Editing a minibinder against the Ras-associating domain of RASSF9

The starting design is a 65-residue minibinder that lays its first strand alongside a strand of its target, the Ras-associating domain of human Ras association domain-containing protein 9 (RASSF9). All structures and changes in binding described here are computed, not measured.

Target sequence: EEKEIVVWVCQEEKLVCGLTKRTTSADVIQALLEEHEATFGEKRFLLGKPSDYCIIEKWRGSERVLPPLTRILKLWKAWGDEQPNMQFVLVKADA

Starting design: SSPPYEVKPASFRNAYARYMRNGFPAEEVERIYGELRRTGLPDREQARLFREQVYEVVERRAAAQ

In silico complex, binder last:
Amino acid sequence: EEKEIVVWVCQEEKLVCGLTKRTTSADVIQALLEEHEATFGEKRFLLGKPSDYCIIEKWRGSERVLPPLTRILKLWKAWGDEQPNMQFVLVKADA
Amino acid sequence: SSPPYEVKPASFRNAYARYMRNGFPAEEVERIYGELRRTGLPDREQARLFREQVYEVVERRAAAQ
Repeated sequence: EEKEIVVWVCQEEKLVCGLTKRTTSADVIQALLEEHEATFGEKRFLLGKPSDYCIIEKWRGSERVLPPLTRILKLWKAWGDEQPNMQFVLVKADA
Repeated sequence: SSPPYEVKPASFRNAYARYMRNGFPAEEVERIYGELRRTGLPDREQARLFREQVYEVVERRAAAQ
């Protein structure tokens, strides 16, 4: 079964599909920015380079920045029964 | 180079499948899905309202704990 996660990008849910156990947070950031550019072209508003972004893990009002090498599918699965209470969000660092 | 990853917006139908698969509150998800399906709103608007209402339920349940 192919694996996927949801990441919030500018108040919109994005499904990122085709994940493997080795997929990192940095890989997901790259994929999200590539899709954004493909969708909006000259109207894109996520203008930083991939290293300017991170994924935060929001859980019940707390936030944690994911290191770029975080194995994100492993992390998602580790949340188990708490998965509904947790969101991944793409943010620009120092914004 | 890494394999390509597909990124797509959540549609109304794929959001339903994902919520049910990932342990969201099944009875509430079913109720909200049914209500929004009957609205006849465009898929994008149905998906947005679905997300808002489902996560409102999740937030309410989390606050009760």

Binder Glu6, Lys8 and Ala10 form backbone hydrogen bonds with target Cys17, Leu15 and Glu13, respectively, while binder Tyr5 and Val7 reach the target helix around Ala31. From the binder's first helix, Arg18 and Tyr19 engage target Glu13, and Arg21 pairs with target Glu4. In the following loop, binder Asn22 meets target Trp76 and binder Phe24 meets target Pro84. The binder's third helix sets Arg51, Tyr55 and Val58 against a target surface that includes Trp8, Pro84 and Gln87.

1. What does V7K do to the starting design? The result is expected to be a weaker binder, so the start remains the running best. Binder Val7, on the first strand, nestles against target Lys14, Val16, Ala31 and Glu35. With lysine there, the binder cannot be placed reliably. A long, charged side chain probably suits the small hydrophobic patch of target Val16 and Ala31 poorly, even with a glutamate nearby.

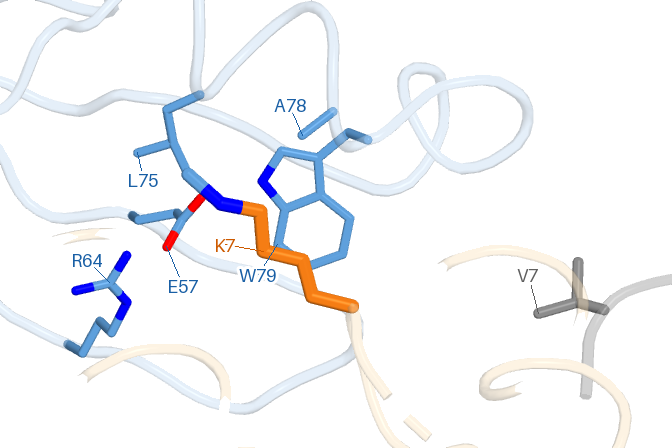
V7K with the old binder laid onto the new pose, showing the old side chain in gray, the new one in orange, and target Glu57, Arg64, Leu75, Ala78 and Trp79 in blue. Dashes in these pictures mark polar contacts in a single prediction; only those that persist from model to model count as bonds in the text.

2. How does the charge reversal E6R fare? Predicted binding is about the same, and the edit is not kept. Binder Glu6 holds target Cys17 through its backbone, which may explain why the charge matters little. The arginine variant's pose is uncertain, however, so there is no telling whether that bond survives.

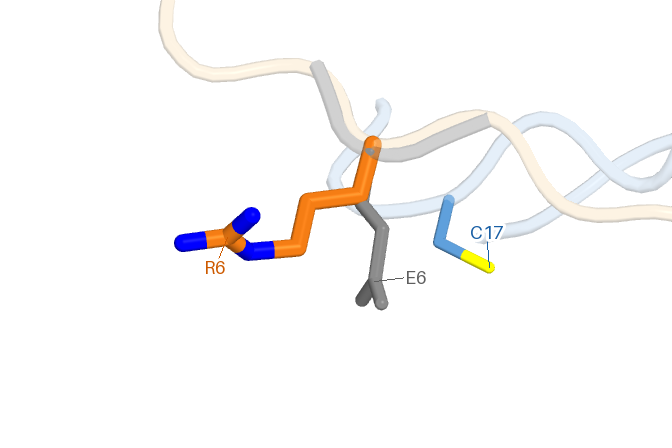
E6R beside target Cys17.

3. What happens with K8M, further along the strand? This variant is expected to be a weaker binder, though with some doubt, and Lys8 stays. That binder lysine lies against target Leu15 and pairs with its backbone. Methionine might seem a natural neighbour for leucine, but the variant has no dependable pose, and the contacts leave the result unexplained.

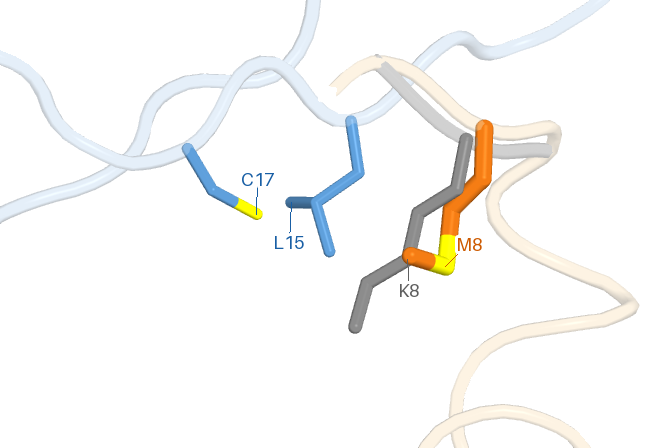
K8M with target Leu15 and Cys17.

4. What comes of A10L+A62R? The design is expected to be a far stronger binder and becomes the running best. In the loop after the strand, binder Leu10 keeps alanine's backbone bond to target Glu13 and adds packing against target Val6, Glu13 and Leu15. On the third helix, binder Ala62 only grazes target Arg60 and Asn85, whereas Arg62 rests against Arg60, bringing like charges together. Binder Arg18 loses its salt bridge to target Glu13. Better hydrophobic filling at position 10 is a plausible cause of the gain, but this trial cannot separate the edits.

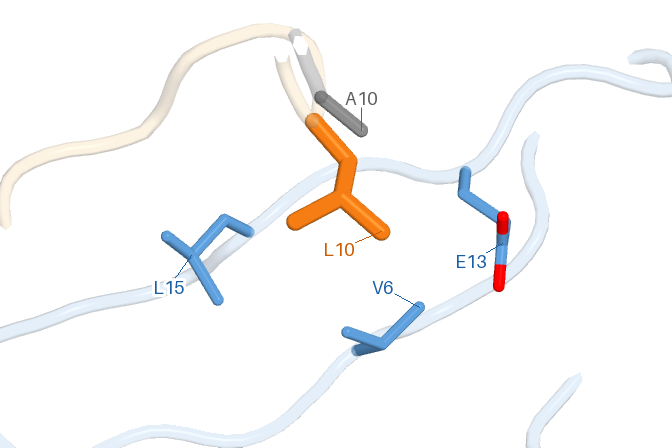
A10L among target Val6, Glu13 and Leu15.

5. What is the effect of R51L on the third helix? A far weaker binder is expected, and the running best stands. Binder Arg51 lies along target Trp8 and Glu13 and hydrogen-bonds to the backbone of target Gln11. The leucine variant finds no trustworthy placement. Leucine is shorter, uncharged and unable to form side-chain hydrogen bonds, so the site seems to need more than a greasy surface.

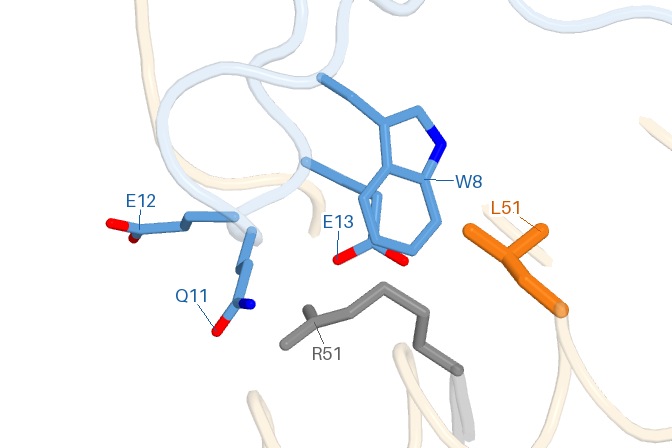
R51L near target Trp8, Gln11, Glu12 and Glu13.

6. Where does E6M leave the design? It is expected to bind about as well as the running best, which keeps Glu6. Binder Met6 preserves the backbone bond to target Cys17 and also leans on that residue, while binder Arg21 loses a salt bridge to target Glu2. These changes may offset each other, or both may be minor.

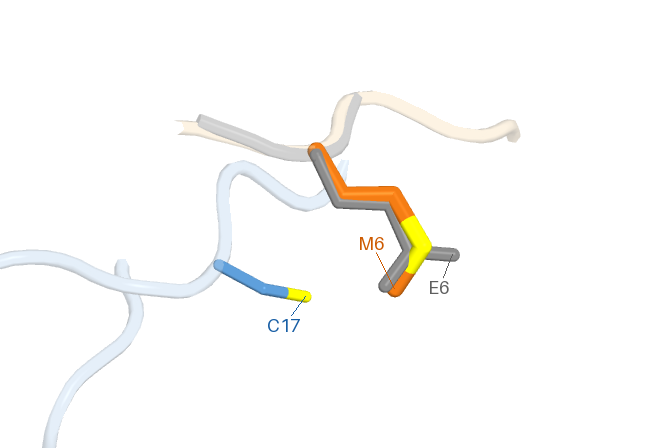
E6M next to target Cys17.

7. How does L10M+R62A compare? Expected binding is essentially unchanged, and neither edit is adopted. Binder Met10 retains the backbone bond and the packing with target Val6 and Glu13, though not Leu15, and binder Ala62 only skims target Arg60 and Asn85. Elsewhere, binder Pro3 meets target Thr20, and binder Arg18 and Tyr55 gain polar contacts with target Glu13. This variant differs from the start only by methionine at position 10, so a larger hydrophobic residue there appears sufficient for the earlier gain.

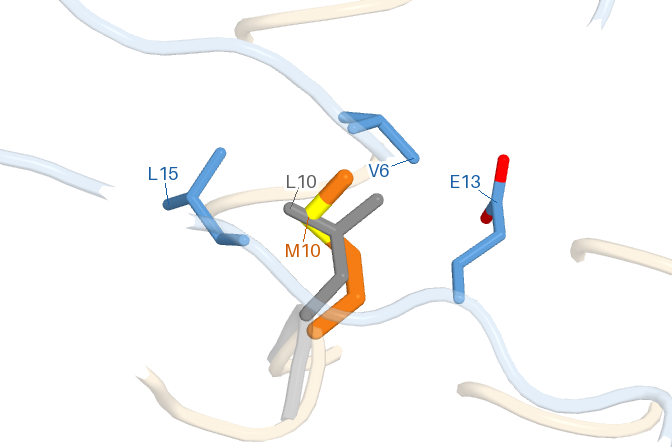
L10M with target Val6, Glu13 and Leu15.

8. What follows from V58N, which makes a third-helix position polar? The variant is expected to be a stronger binder and takes over as the running best. Binder Val58 simply rests on target Pro84, but Asn58 hydrogen-bonds to the Pro84 backbone and to target Asn85. Binder Tyr55 also gains a hydrogen bond to target Glu13. The amide probably helps by satisfying polar groups that valine can only cover.

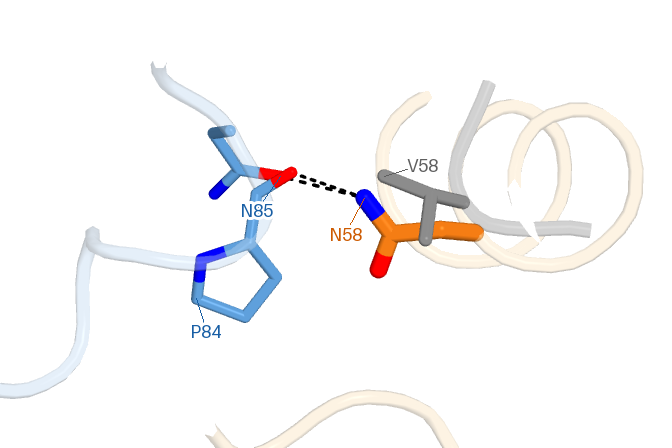
V58N facing target Pro84 and Asn85.

9. What does N22F do in the loop after the first helix? A stronger binder is expected, and the edit is carried forward. Binder Asn22 touches target Trp76, and Phe22 keeps that contact while extending to target Glu2. An aromatic ring offers a broader surface than a small amide, which likely suits the neighbouring tryptophan.

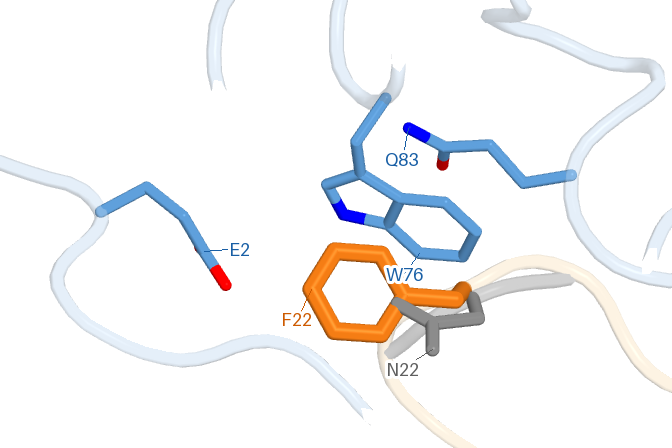
N22F with target Glu2, Trp76 and Gln83.

10. How does the strand respond to E6V? The design is expected to be neither a stronger nor a weaker binder, so the running best is unchanged. The valine makes the same backbone bond to target Cys17 as glutamate. Binder Val7 gains contact with target Leu32, and binder Arg44 forms a salt bridge with target Glu12. Neither these additions nor valine's general preference for strands brings a clear predicted benefit.

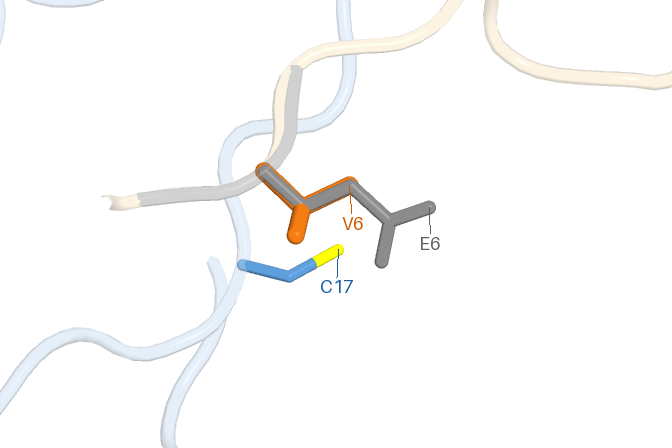
E6V alongside target Cys17.

11. What about the adjacent edits P9Y+L10K? Together they are expected to give a far weaker binder, and both are dropped. Binder Pro9 only brushes target Glu13 and Lys14, while binder Leu10 covers target Val6, Glu13 and Leu15. The variant's pose is too uncertain to describe. A charge on that largely hydrophobic patch could be costly, but replacing proline with bulky tyrosine could also disturb the end of the strand, so neither edit can be singled out.

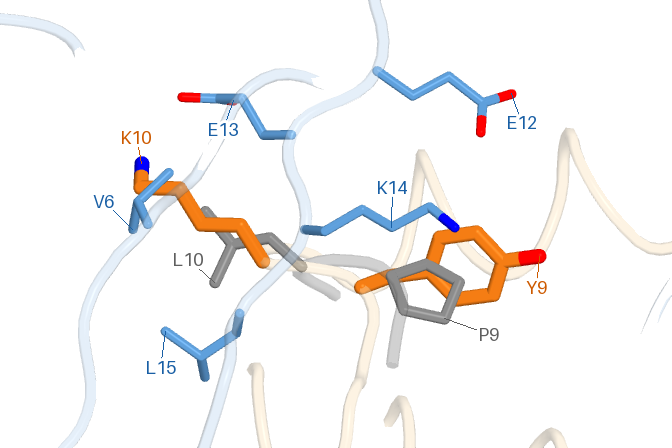
P9Y+L10K with target Val6, Glu12, Glu13, Lys14 and Leu15.

12. What does S1R do at the binder's amino terminus? Predicted binding stays level, and Ser1 is retained. Neither serine nor arginine makes lasting contact with the target, although binder Ser2 picks up a hydrogen bond to target Glu34. The first residue probably lies too far outside the interface to matter much.

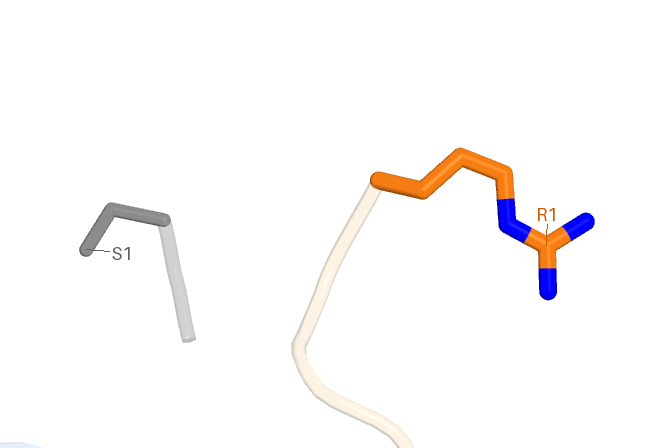
S1R with the old binder laid onto the new pose and no target residue close enough to be drawn.

13. How does R51Q turn out? It is expected to be a slightly weaker binder, so Arg51 stays. Binder Gln51 maintains the packing against target Trp8 and Glu13 and the bond to the Gln11 backbone, and adds one to the Glu13 backbone. Binder Val7, Phe22 and Arg44 gain contacts with target Leu32, Gln83 and Glu12, respectively. Hydrogen bonding may be why glutamine costs much less than leucine, while the remaining shortfall may reflect the missing positive charge near target Glu12 and Glu13.

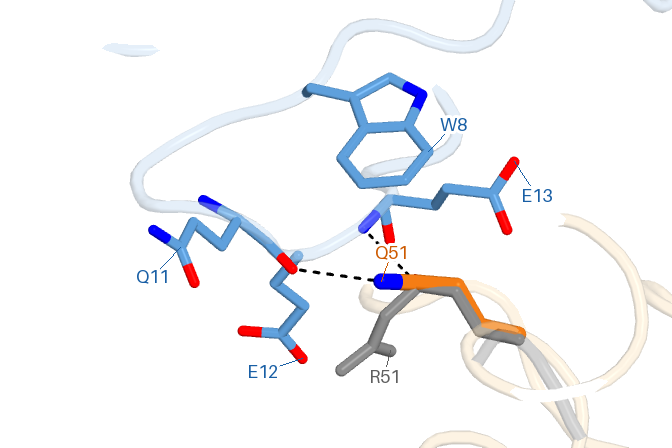
R51Q near target Trp8, Gln11, Glu12 and Glu13.

14. What results from L10A+R18W? The pair is expected to make a far weaker binder and is set aside. In the running best, binder Leu10 and Arg18 both lie against target Val6 and Leu15, and Arg18 forms salt bridges with target Glu2 and Glu4. No reliable pose emerges for the variant. Alanine gives up hydrophobic bulk, and tryptophan replaces a flexible, charged side chain with a large, neutral ring system. Either or both could account for the loss.

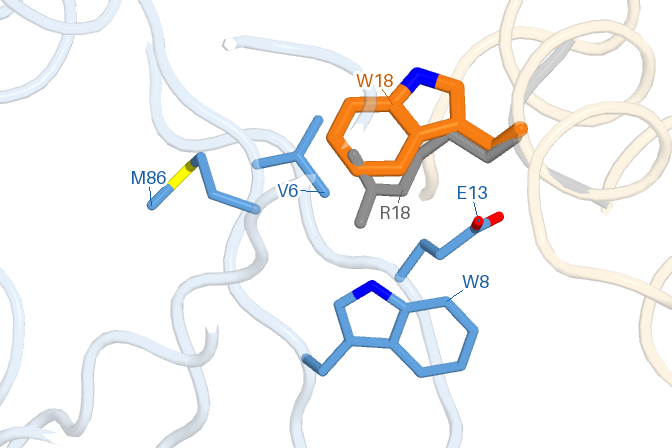
R18W with the old binder laid onto the new pose, showing target Val6, Trp8, Glu13 and Met86.

15. Where does Y5F+R62A land? It is expected to be a comparable binder and does not replace the running best. Like tyrosine, binder Phe5 sits against target Gly18, Leu19, Thr23, Asp27 and Ala31, but it lacks the hydrogen bond to Thr23. Binder Ala62 sheds most of the contact with target Arg60 and Asn85, along with the like-charge pairing. Binder Ser2 gains a bond to target Glu34, while binder Val7 and Leu10 lose touch with target Lys14 and Val6, respectively. Unless the effects cancel, neither the hydroxyl nor the arginine seems essential.

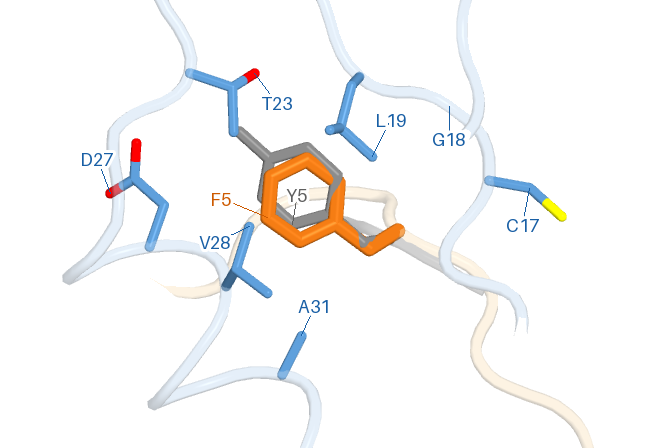
Y5F among target Gly18, Leu19, Thr23, Asp27 and Ala31.

16. What does L10M do by itself? Little changes in expected binding, and Leu10 remains. Binder Met10 keeps the backbone bond to target Glu13 and the packing with target Val6 and Glu13, but leaves Leu15, while binder Val7 reaches target Leu32. The two hydrophobic side chains appear roughly interchangeable. Read alongside trial 7, this also suggests that binder Arg62 contributes little.

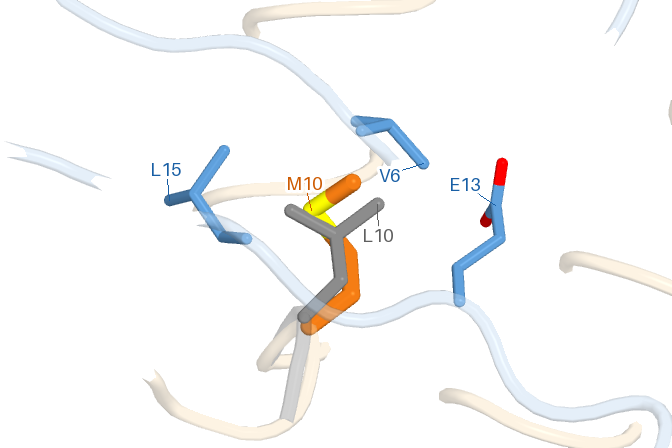
L10M beside target Val6, Glu13 and Leu15.

17. What happens when E6F puts a ring on the strand? A binder of about equal strength is expected, and the edit is not taken up. Binder Phe6 keeps the backbone bond and adds packing against target Cys17. Binder Val7 trades target Lys14 for Leu32, and binder Arg18 and Phe22 reach target Trp76 and Gln83, respectively. With glutamate, arginine, methionine, valine and phenylalanine faring alike, position 6 seems to work mainly through its backbone.

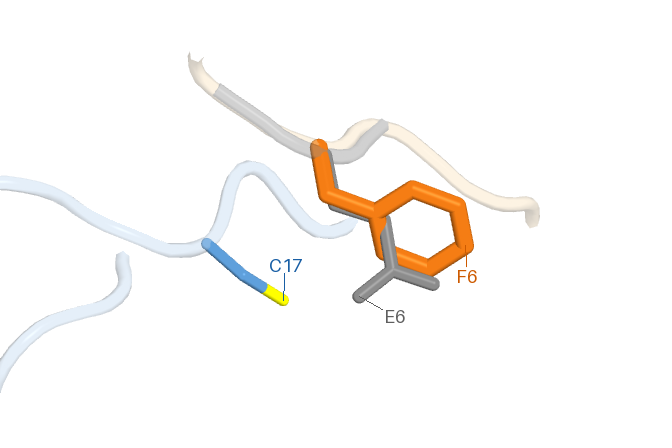
E6F next to target Cys17.

18. How does F22H, exchanging one ring for another, compare? It is expected to bind about as strongly, and the running best keeps Phe22. Binder His22 still lies against target Trp76, and replaces the packing against target Glu2 with hydrogen bonds to Glu2 and Gln83. Binder Val7 and Leu10 lose their respective contacts with target Lys14 and Val6. A flat ring beside the tryptophan may be the useful feature, whether polar or not.

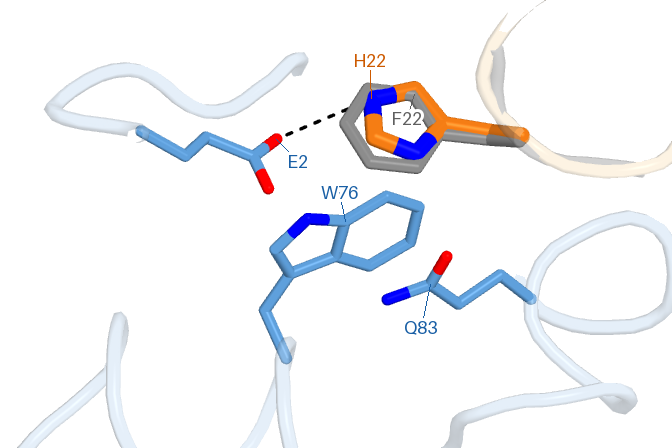
F22H with target Glu2, Trp76 and Gln83.

The overall best is the design from trial 9, carrying A10L+N22F+V58N+A62R. It is expected to be a far stronger binder than the start, and its interface is predicted with confidence.

Final design: SSPPYEVKPLSFRNAYARYMRFGFPAEEVERIYGELRRTGLPDREQARLFREQVYEVNERRRAAQ

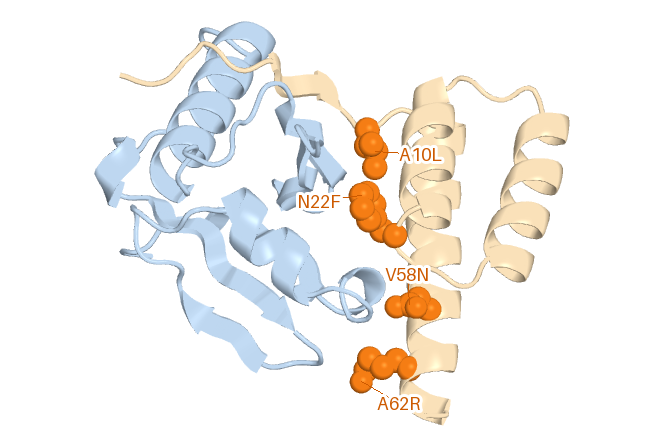
The whole final complex, with the target in pale blue, the binder in pale orange and the side chains that differ from the start as orange spheres.

For this target, the predictions favor a binder that pairs its backbone with target Glu13, Leu15 and Cys17 and supports that pairing with hydrophobic side chains: an aromatic ring at binder position 5, valine at 7, and leucine or methionine at 10. Around these, they favor phenylalanine or histidine at 22 against target Trp76, asparagine at 58 to bond with target Pro84 and Asn85, and arginine at 51 beside target Trp8 and Glu13. Binder Arg18, which pairs with target Glu2 and Glu4, looks worth keeping, though it is never edited alone. Binder positions 1, 6 and probably 62 tolerate the changes tried.

The predictions argue against lysine at binder position 7, leucine at 51 and, more mildly, glutamine at 51, with methionine at 8 a probable liability. They strongly disfavor P9Y+L10K and L10A+R18W, both of which remove the large hydrophobic residue at position 10 alongside another change.